The target is a DOD-type homing endonuclease domain-containing protein from a Thermoprotei archaeon.

Target sequence: MTIFLHEDKTKTKDLICAWIRAYIDDEGYVDLKTRRIAITSINKNGLRDVKDLLEFLGVSCKVYKIMGGYAYRLVISGTSLARLAQCLKPLHPEKNRRLQELLLIYGYKSLKGGSG

Starting minibinder: MPKRLTKAERILARLRRRARARVREKLARGEPISPAFRQRVEIFDELREDLREEGLGQYFDALQ

Here is the predicted structure of the unmutated complex.
């Protein structure tokens, strides 16, 4: 099996997932009303780097200016949440329960088409 | 030019540099380092060790 190049990318993906998990655990919010995960930071370039890491994992997200440019918010919603959940192991059981509930709500929206 | 960091590794190196600068600022102001910050910094240490095993640790450190 020729996996040592894939192992290097897998190690990087694992570290990105772990870092994102810690960031969401500390800075993120699973918002069931707006059906999204939001991460807020005053560091615009830091959030753009986080966005690039998420996109490396195949997770689309958007960064919005808030508080007149004092802070920024990164938002993950829709099918991107399912991709993100594949690599998250939430440290806090309540956030994990909220995440699973959020994924279920999304599934209800796609139930009519029979596709996810 | 020998081996180089991937795009993702360069992004993580930037995030680490910013995190370390923020820690220094907090210490200079007498502000506590939150568990959240510490966890993220520790993940960077794991990346650095993985890169050292590949012979890329010096390049990762040089981005500081």
């Amino acid at each position: 099996m020729t996996i040592f190049l894939h192992e290097d990318k897998t190690k990087t993906k694992d570290l990105i997932c772990a870092w994102i998990r810690a960031y969401i655990d500390d800075e993120g919010y699973v918002d069931l009303k707006t059906r999204r995960i939001a991460i807020t930071s005053i560091n615009k370039n830091g959030l753009r780097d986080v966005k690039d890491l998420l996109e490396f994992l195949g997770v689309s997200c958007k960064v919005y200016k808030i508080m007149g440019g004092y802070a920024y918010r990164l938002v993950i919603s829709g099918t991107s949440l399912a991709r993100l959940a594949q690599c998250l192991k939430p440290l806090h059981p309540e956030k994990n329960r909220r995440l699973q509930e959020l994924l279920l709500i999304y599934g209800y929206k796609s139930l009519k088409g029979g596709s996810g | 030019m020998p081996k180089r960091l991937t795009k993702a590794e360069r992004i993580l190196a930037r995030l680490r540099r910013r995190a370390r600068a923020r820690v220094r600022e907090k210490l200079a102001r007498g502000e506590p380092i939150s568990p959240a910050f510490r966890q993220r910094v520790e993940i960077f240490d794991e990346l650095r060790e993985d890169l050292r095993e590949e012979g890329l640790g010096q390049y990762f450190d040089a981005l500081q």

All structures and binding effects described here are computed predictions, not laboratory measurements.

## Mutant 1

Q: The binder's Glu9 grazes the target's Thr12, and its Ile11 packs against the target's Asp49, Asp52 and Leu53. What do E9W and I11M do?

A: Computed binding goes down sharply, and no reliable pose emerges. Tryptophan's bulk or methionine's flexibility may spoil the fit of the first helix. The starting sequence remains the working design.

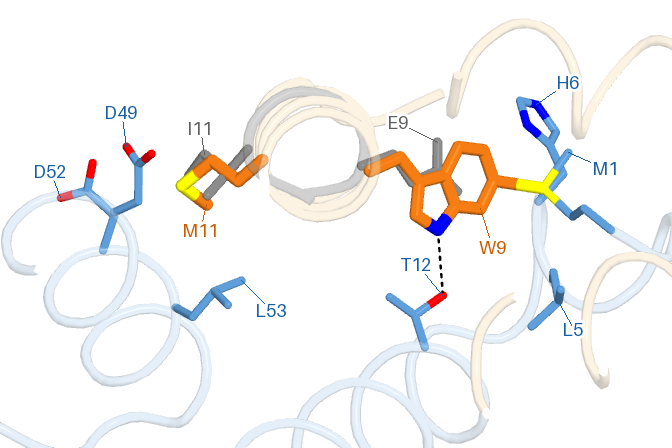
E9W and I11M, with old side chains in gray, new ones in orange and target residues, including Thr12, Asp49, Asp52 and Leu53, in blue. Each close-up shows one of several predicted models, with close polar atoms joined by dashes; a bond that most other predictions lack is treated as absent in the text.

## Mutant 2

Q: What if E9A and I11H join R18T and R40G? The binder's Arg18 pairs with target Asp49, while its Arg40 pairs with target Glu27 and lies against Trp19, Ala22 and Tyr23.

A: The predicted loss is large, and the binder cannot be placed with confidence. Removing partners for two target acids could contribute, as could putting flexible glycine in a helix.

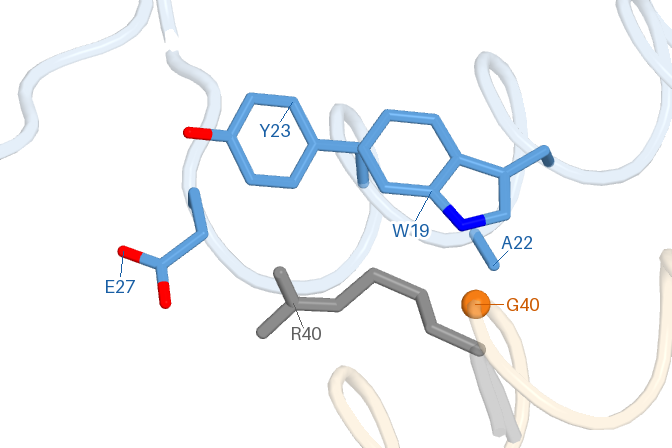
R40G overlaid on the earlier pose, beside target Trp19, Ala22, Tyr23 and Glu27.

## Mutant 3

Q: The binder's Glu46 rests on the target's Leu15. How does the shorter side chain of E46D fare?

A: It ranks about level and is not adopted. The pose shifts, Asp46 finds no lasting partner, and the binder's Leu15 and Leu47 let go of target Asp49 and Leu15, respectively. These contacts seem dispensable here.

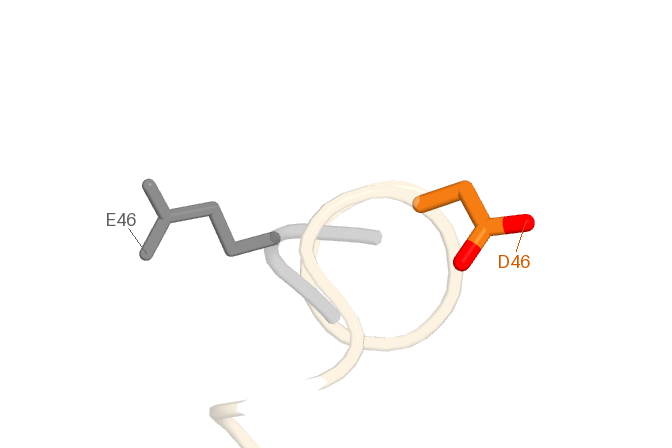
E46D, with the old binder overlaid on the new pose and no target residue near enough to show.

## Mutant 4

Q: The binder's Glu9 brushes target Thr12, and its Glu54 sits near target Asp8. What happens with E9Q and E54N?

A: The pair is expected to enhance affinity greatly, and both enter the working design. Gln9 hydrogen-bonds to Thr12, while Asn54 lightly touches the target's Leu5, Lys9 and Thr10. The new bond and relief from repulsion between two acids are both plausible causes, though their shares are unknown.

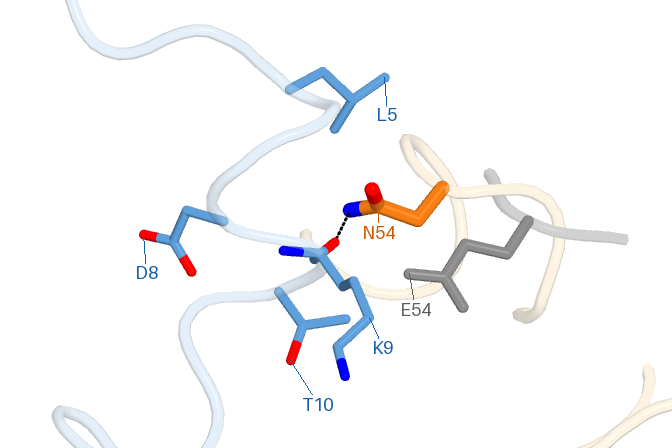
E54N beside target Leu5, Asp8, Lys9 and Thr10.

## Mutant 5

Q: Phe37, on the binder's second helix, only skims the target's Asp26. What is the effect of F37H?

A: This is a much poorer predicted binder. His37 skims Asp26 too, so the contacts offer no explanation. Perhaps the hydrophobic ring supports the binder's own fold.

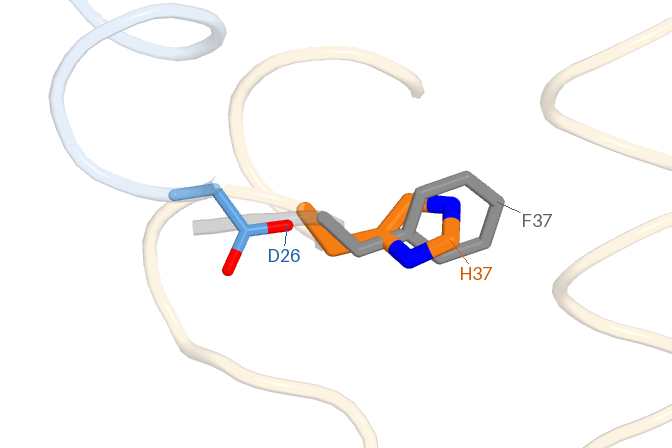
F37H beside target Asp26.

## Mutant 6

Q: How do R18N, F37Y, L47H and D50Q fare together? The old residues meet the target at Asp49, Asp26, Leu15, and Thr10 and Lys11, respectively.

A: The mutant ranks far lower, with no dependable pose. It removes a salt-bridging arginine and puts a polar ring where leucine met leucine. Either could hurt, but no edit is isolated.

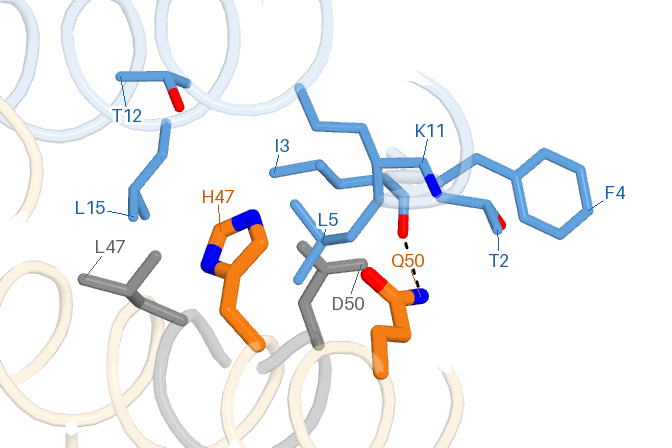
D50Q and L47H near target Lys11, Thr12, Leu15 and neighbors.

## Mutant 7

Q: The binder's Glu53 has no persistent contact with the target. What comes of reversing its charge with E53R?

A: There is a predicted gain, and the edit joins the working design. Arg53 has no persistent partner either, so contacts do not account for it. A more positive binder may suit the acids on this target face, or the helix may be steadier.

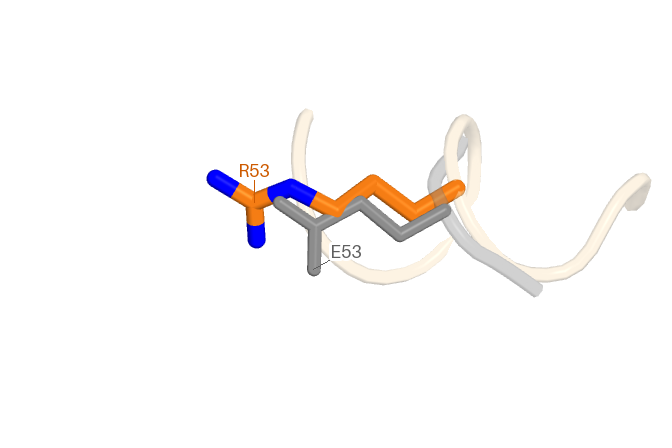
E53R, with no target residue near enough to show.

## Mutant 8

Q: What about K7Y, I11T, F44L and L56H? The binder's Lys7 pairs with target Asp52, Ile11 lies against target Asp49, Asp52 and Leu53, Phe44 packs on target Trp19, and Leu56 grazes target Thr10.

A: Computed binding falls steeply. Thr11 and Leu44 keep their partners, but Tyr7 and His56 have none. The pose shifts, adding some hydrophobic contacts while breaking hydrogen bonds from the binder's Gln9 and Ser34 to target Thr12 and Asp26. The new packing apparently cannot offset what is lost, including the salt bridge.

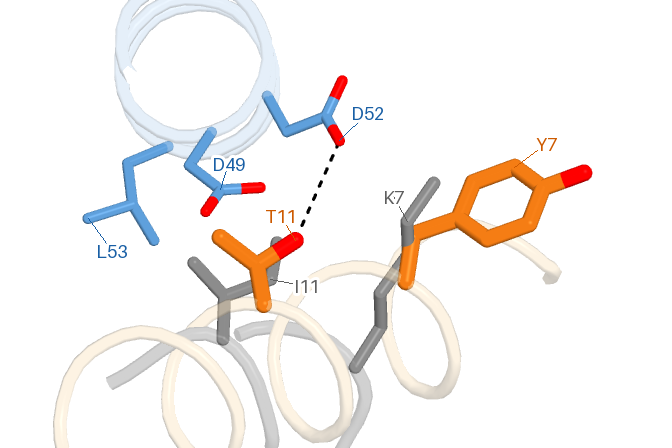
I11T and K7Y beside target Asp49, Asp52 and Leu53.

## Mutant 9

Q: The binder's Ile43 nestles against the target's Leu15, Ala18 and Trp19. How does its isomer do, in I43L?

A: The edit is expected to reduce affinity substantially. Leu43 keeps Ala18 and Trp19 but misses Leu15. The binder's Asp50 also loses target Thr10 and its hydrogen bond to the target's Lys11 backbone. Branching farther from the backbone may seat the helix less well.

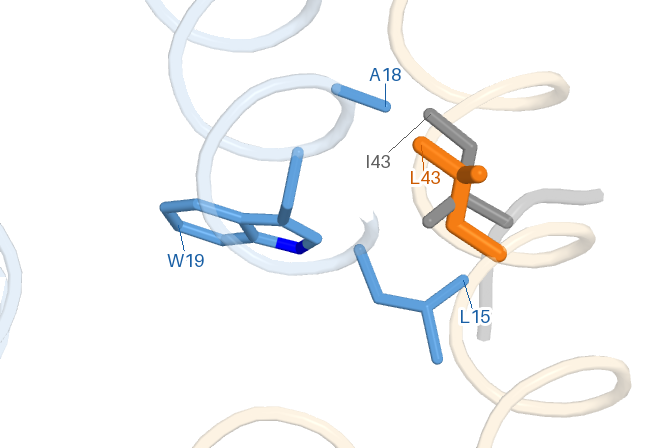
I43L beside target Leu15, Ala18 and Trp19.

## Mutant 10

Q: The binder's Arg14 pairs with target Asp49, its Leu15 and Ile43 both pack on target Trp19, and its Gln39 brushes target Arg21 and Ala22. What follows from R14I, L15K, Q39A and I43E?

A: A large predicted loss follows, with no trustworthy pose. Two charges are introduced where hydrophobic side chains covered Trp19, which is probably costly, and a salt-bridge partner is removed too.

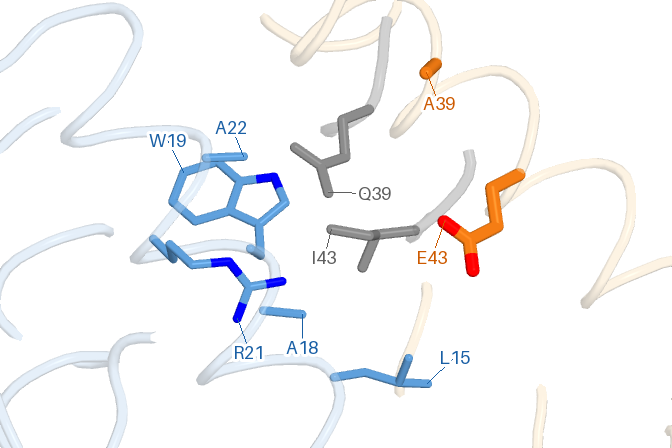
I43E and Q39A overlaid on the earlier pose, near target Leu15, Ala18, Trp19, Arg21 and Ala22.

## Mutant 11

Q: The binder's Phe44 rests on target Trp19, and its Asn54 on target Thr10. Where do F44L and N54E rank?

A: They rank far lower. Leu44 still reaches Trp19, but Glu54 again sits near the target's Asp8, and the hydrogen bond from binder Ser34 to target Asp26 disappears. Renewed repulsion would fit mutant 4, although the loss of the aromatic ring may also matter.

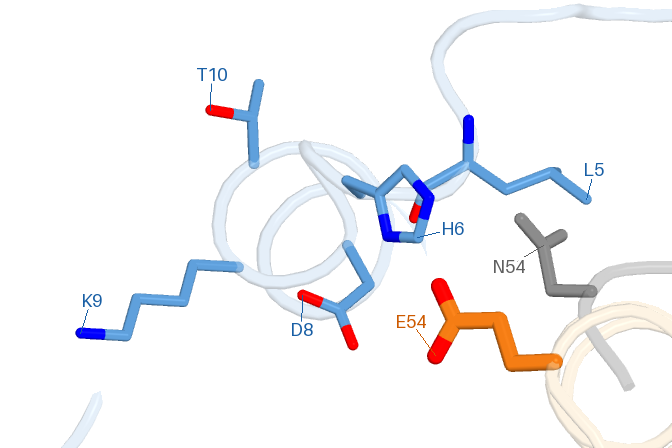
N54E near target Leu5, His6, Asp8, Lys9 and Thr10.

## Mutant 12

Q: What does I43V do at the binder position facing the target's Leu15, Ala18 and Trp19?

A: Computed binding is essentially unchanged, and Ile43 stays. Val43 keeps all three contacts. Valine and isoleucine both branch at the beta carbon, unlike leucine, so shape seems to count for more than size here.

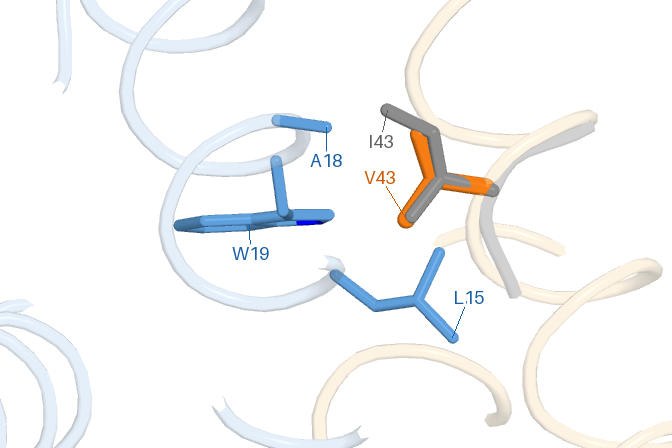
I43V beside target Leu15, Ala18 and Trp19.

## Mutant 13

Q: How do M1N, A8P, R40Q and L47V combine? The binder's Met1 has no regular partner, while Ala8 and Leu47 touch target Phe56 and Leu15. Its Arg40 now pairs with target Asp26 and Glu27 and lies across Trp19, Ala22 and Tyr23.

A: The result is a better predicted binder, and all four edits enter the working design. Gln40 keeps the packing and trades the salt bridges for hydrogen bonds to Trp19 and Asp26. Pro8 and Val47 keep their partners, Asn1 brushes target His6, and the binder's Asp50 now reaches target Leu15. A neutral amide may suit the aromatic patch, and proline is often tolerated near a helix's start, but no single edit can be credited.

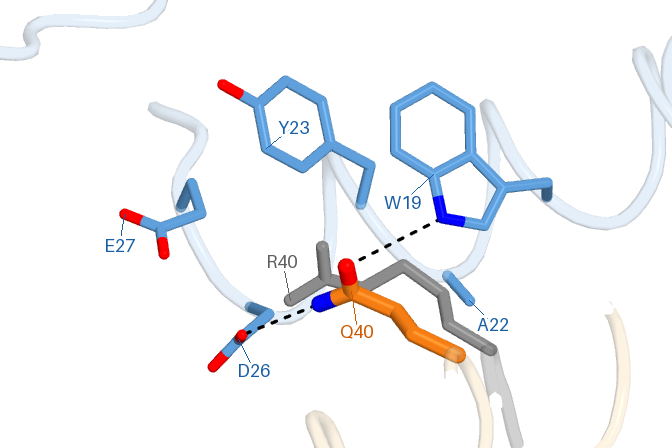
R40Q beside target Trp19, Ala22, Tyr23, Asp26 and Glu27.

## Mutant 14

Q: The binder's Phe44 packs against the target's Trp19. What does the larger ring of F44W bring?

A: It brings a severe predicted loss and leaves the pose uncertain. Tryptophan is probably too bulky for the space phenylalanine fills.

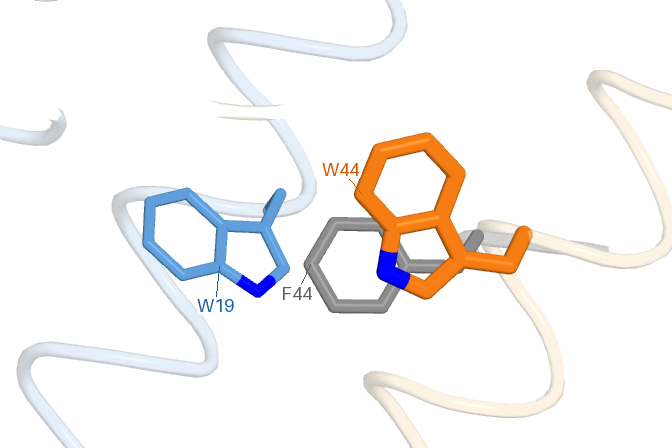
F44W overlaid on the earlier pose, beside target Trp19.

## Mutant 15

Q: What happens with L12Q, F37L, Q40F and E46I? The old residues respectively touch the target's Ile16, graze Asp26, hydrogen-bond to Trp19 and Asp26, and rest on Leu15.

A: Affinity is expected to drop heavily, and no convincing pose is found. Phe40 cannot make glutamine's side-chain hydrogen bonds, and polar Gln12 is a poor match for Ile16. Losing Phe37 may contribute too.

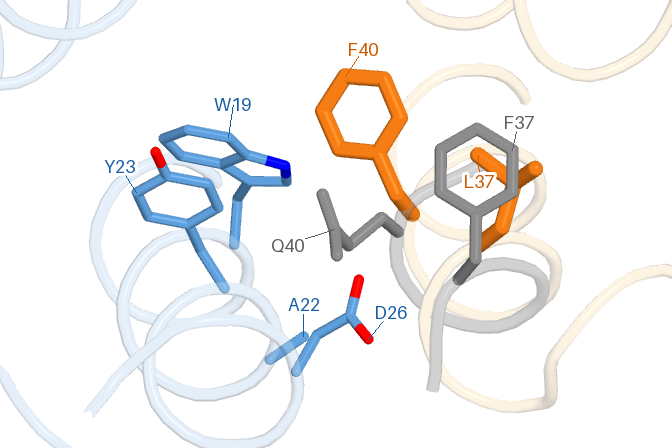
Q40F and F37L overlaid on the earlier pose, near target Trp19, Ala22, Tyr23 and Asp26.

## Mutant 16

Q: The binder's Arg22, Ala36 and Asn54 touch target Glu27 (lightly), Asp26 and Thr10, and its Asp50 hydrogen-bonds to the target's Lys11 backbone. How do R22P, A36G, D50N and N54M fare?

A: The mutant ranks much lower. Met54 packs against target Phe4 and Asp8, but Pro22 has no partner, Gly36 makes only glancing contacts, and Asn50 loses the hydrogen bond. Proline and glycine may also weaken their helices.

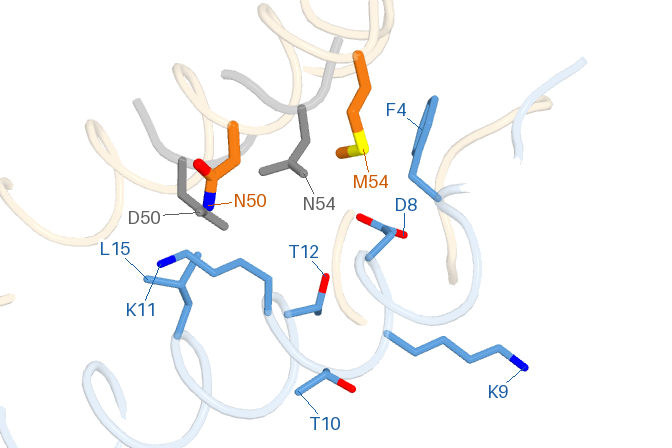
D50N and N54M near target Phe4, Asp8, Thr10, Lys11 and Leu15.

## Mutant 17

Q: What do P8H, R14M, R22H and Q40P do? The old residues respectively pack on the target's Phe56, pair with Asp49, graze Glu27, and hydrogen-bond to Trp19 and Asp26.

A: Computed binding goes down a long way. The pose shifts, and His22 takes over contacts with target Trp19, Tyr23 and Asp26 while Pro40 disengages. His8 leaves Phe56, and the salt bridges from binder positions 7 and 14 vanish. Proline may distort the second helix, and the new contacts evidently do not compensate.

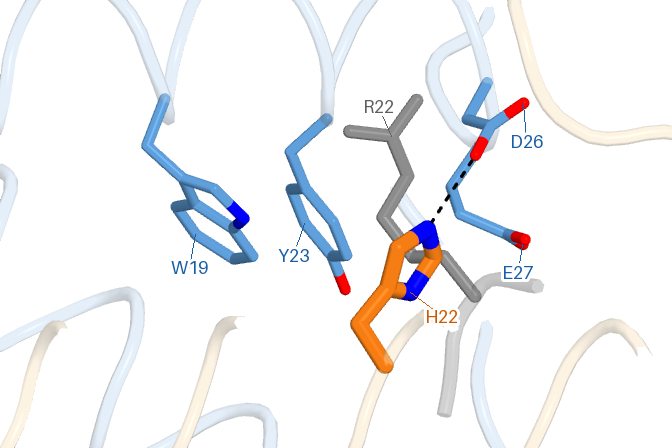
R22H near target Trp19, Tyr23, Asp26 and Glu27, with the old binder overlaid on the new pose.

## Mutant 18

Q: The binder's Ile11 lies against target Asp49, Asp52 and Leu53, and its Leu12 against target Ile16. How do I11N and L12Q rank?

A: They rank far below the working design, and the placement is unreliable. Amides probably lose too much hydration against Leu53 and Ile16 without gaining hydrogen bonds in return.

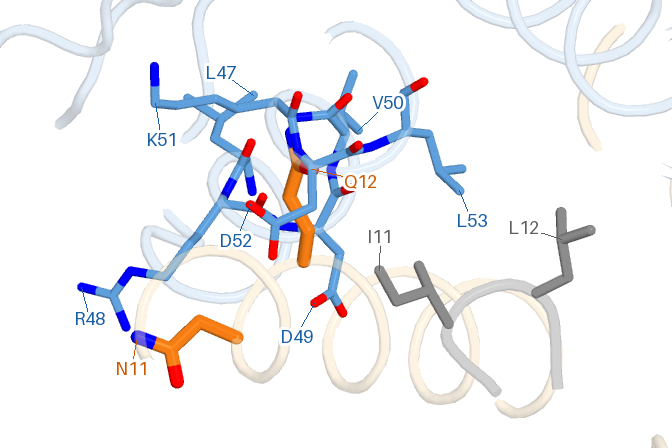
I11N and L12Q overlaid on the earlier pose, near target Asp49, Asp52, Leu53 and neighbors.

## Mutant 19

Q: What comes of K7R, P8L, Q40F and F44V? The binder's Lys7 and Pro8 meet target Asp52 and Phe56, while Gln40 and Phe44 both engage target Trp19.

A: The predicted loss is large, with no well-defined pose. Changing two neighbors of Trp19, one to a ring and one to small valine, may ruin the fit, though the other edits could share responsibility.

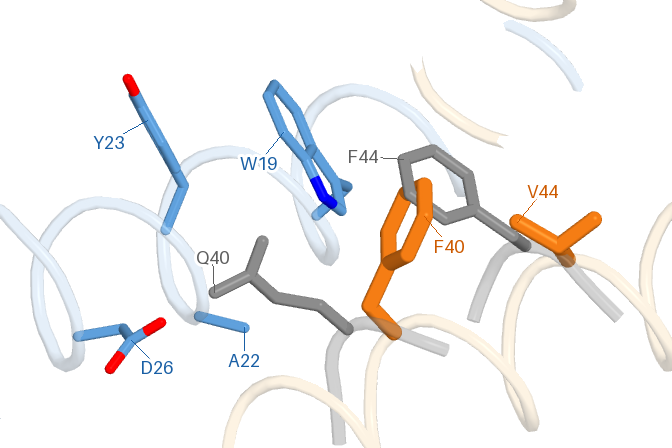
Q40F and F44V overlaid on the earlier pose, near target Trp19, Ala22, Tyr23 and Asp26.

## What the predictions favor

The best design is mutant 13, which carries M1N, A8P, E9Q, R40Q, L47V, E53R and E54N. It ranks far above the start, and its interface is predicted with confidence.

Final sequence: NPKRLTKPQRILARLRRRARARVREKLARGEPISPAFRQQVEIFDEVREDLRRNGLGQYFDALQ

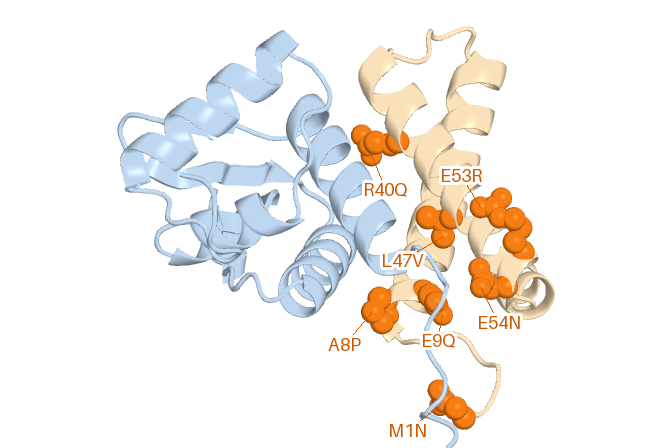
The final complex, with the target pale blue, the binder pale orange and side chains that differ from the start as orange spheres.

The predictions favor a closely fitted hydrophobic center around the target's Leu15, Ala18 and Trp19. Binder position 43 suits beta-branched isoleucine or valine, and position 44 does best with phenylalanine. The binder's Pro8, Ile11, Leu12, Leu15 and Val47 complete the nonpolar surface, covering target Phe56, Leu53, Ile16, Trp19 and Leu15, respectively.

Around that center, the favored design pairs its Lys7 with target Asp52, and its Arg14 and Arg18 with target Asp49. Its Gln9 hydrogen-bonds to target Thr12, Gln40 to Trp19 and Asp26, and Asp50 to the Lys11 backbone. Neutral Asn54 avoids placing an acid near target Asp8. Most of these preferences rest on combined edits and are tentative. Single edits also favor Phe37 over histidine and Arg53 over glutamate, for reasons the contacts do not reveal.

The predictions argue against leucine at binder position 43 and tryptophan at 44. Less directly, they discourage polar or charged replacements on the hydrophobic face, removal of the first helix's salt bridges, and proline or glycine well inside a helix.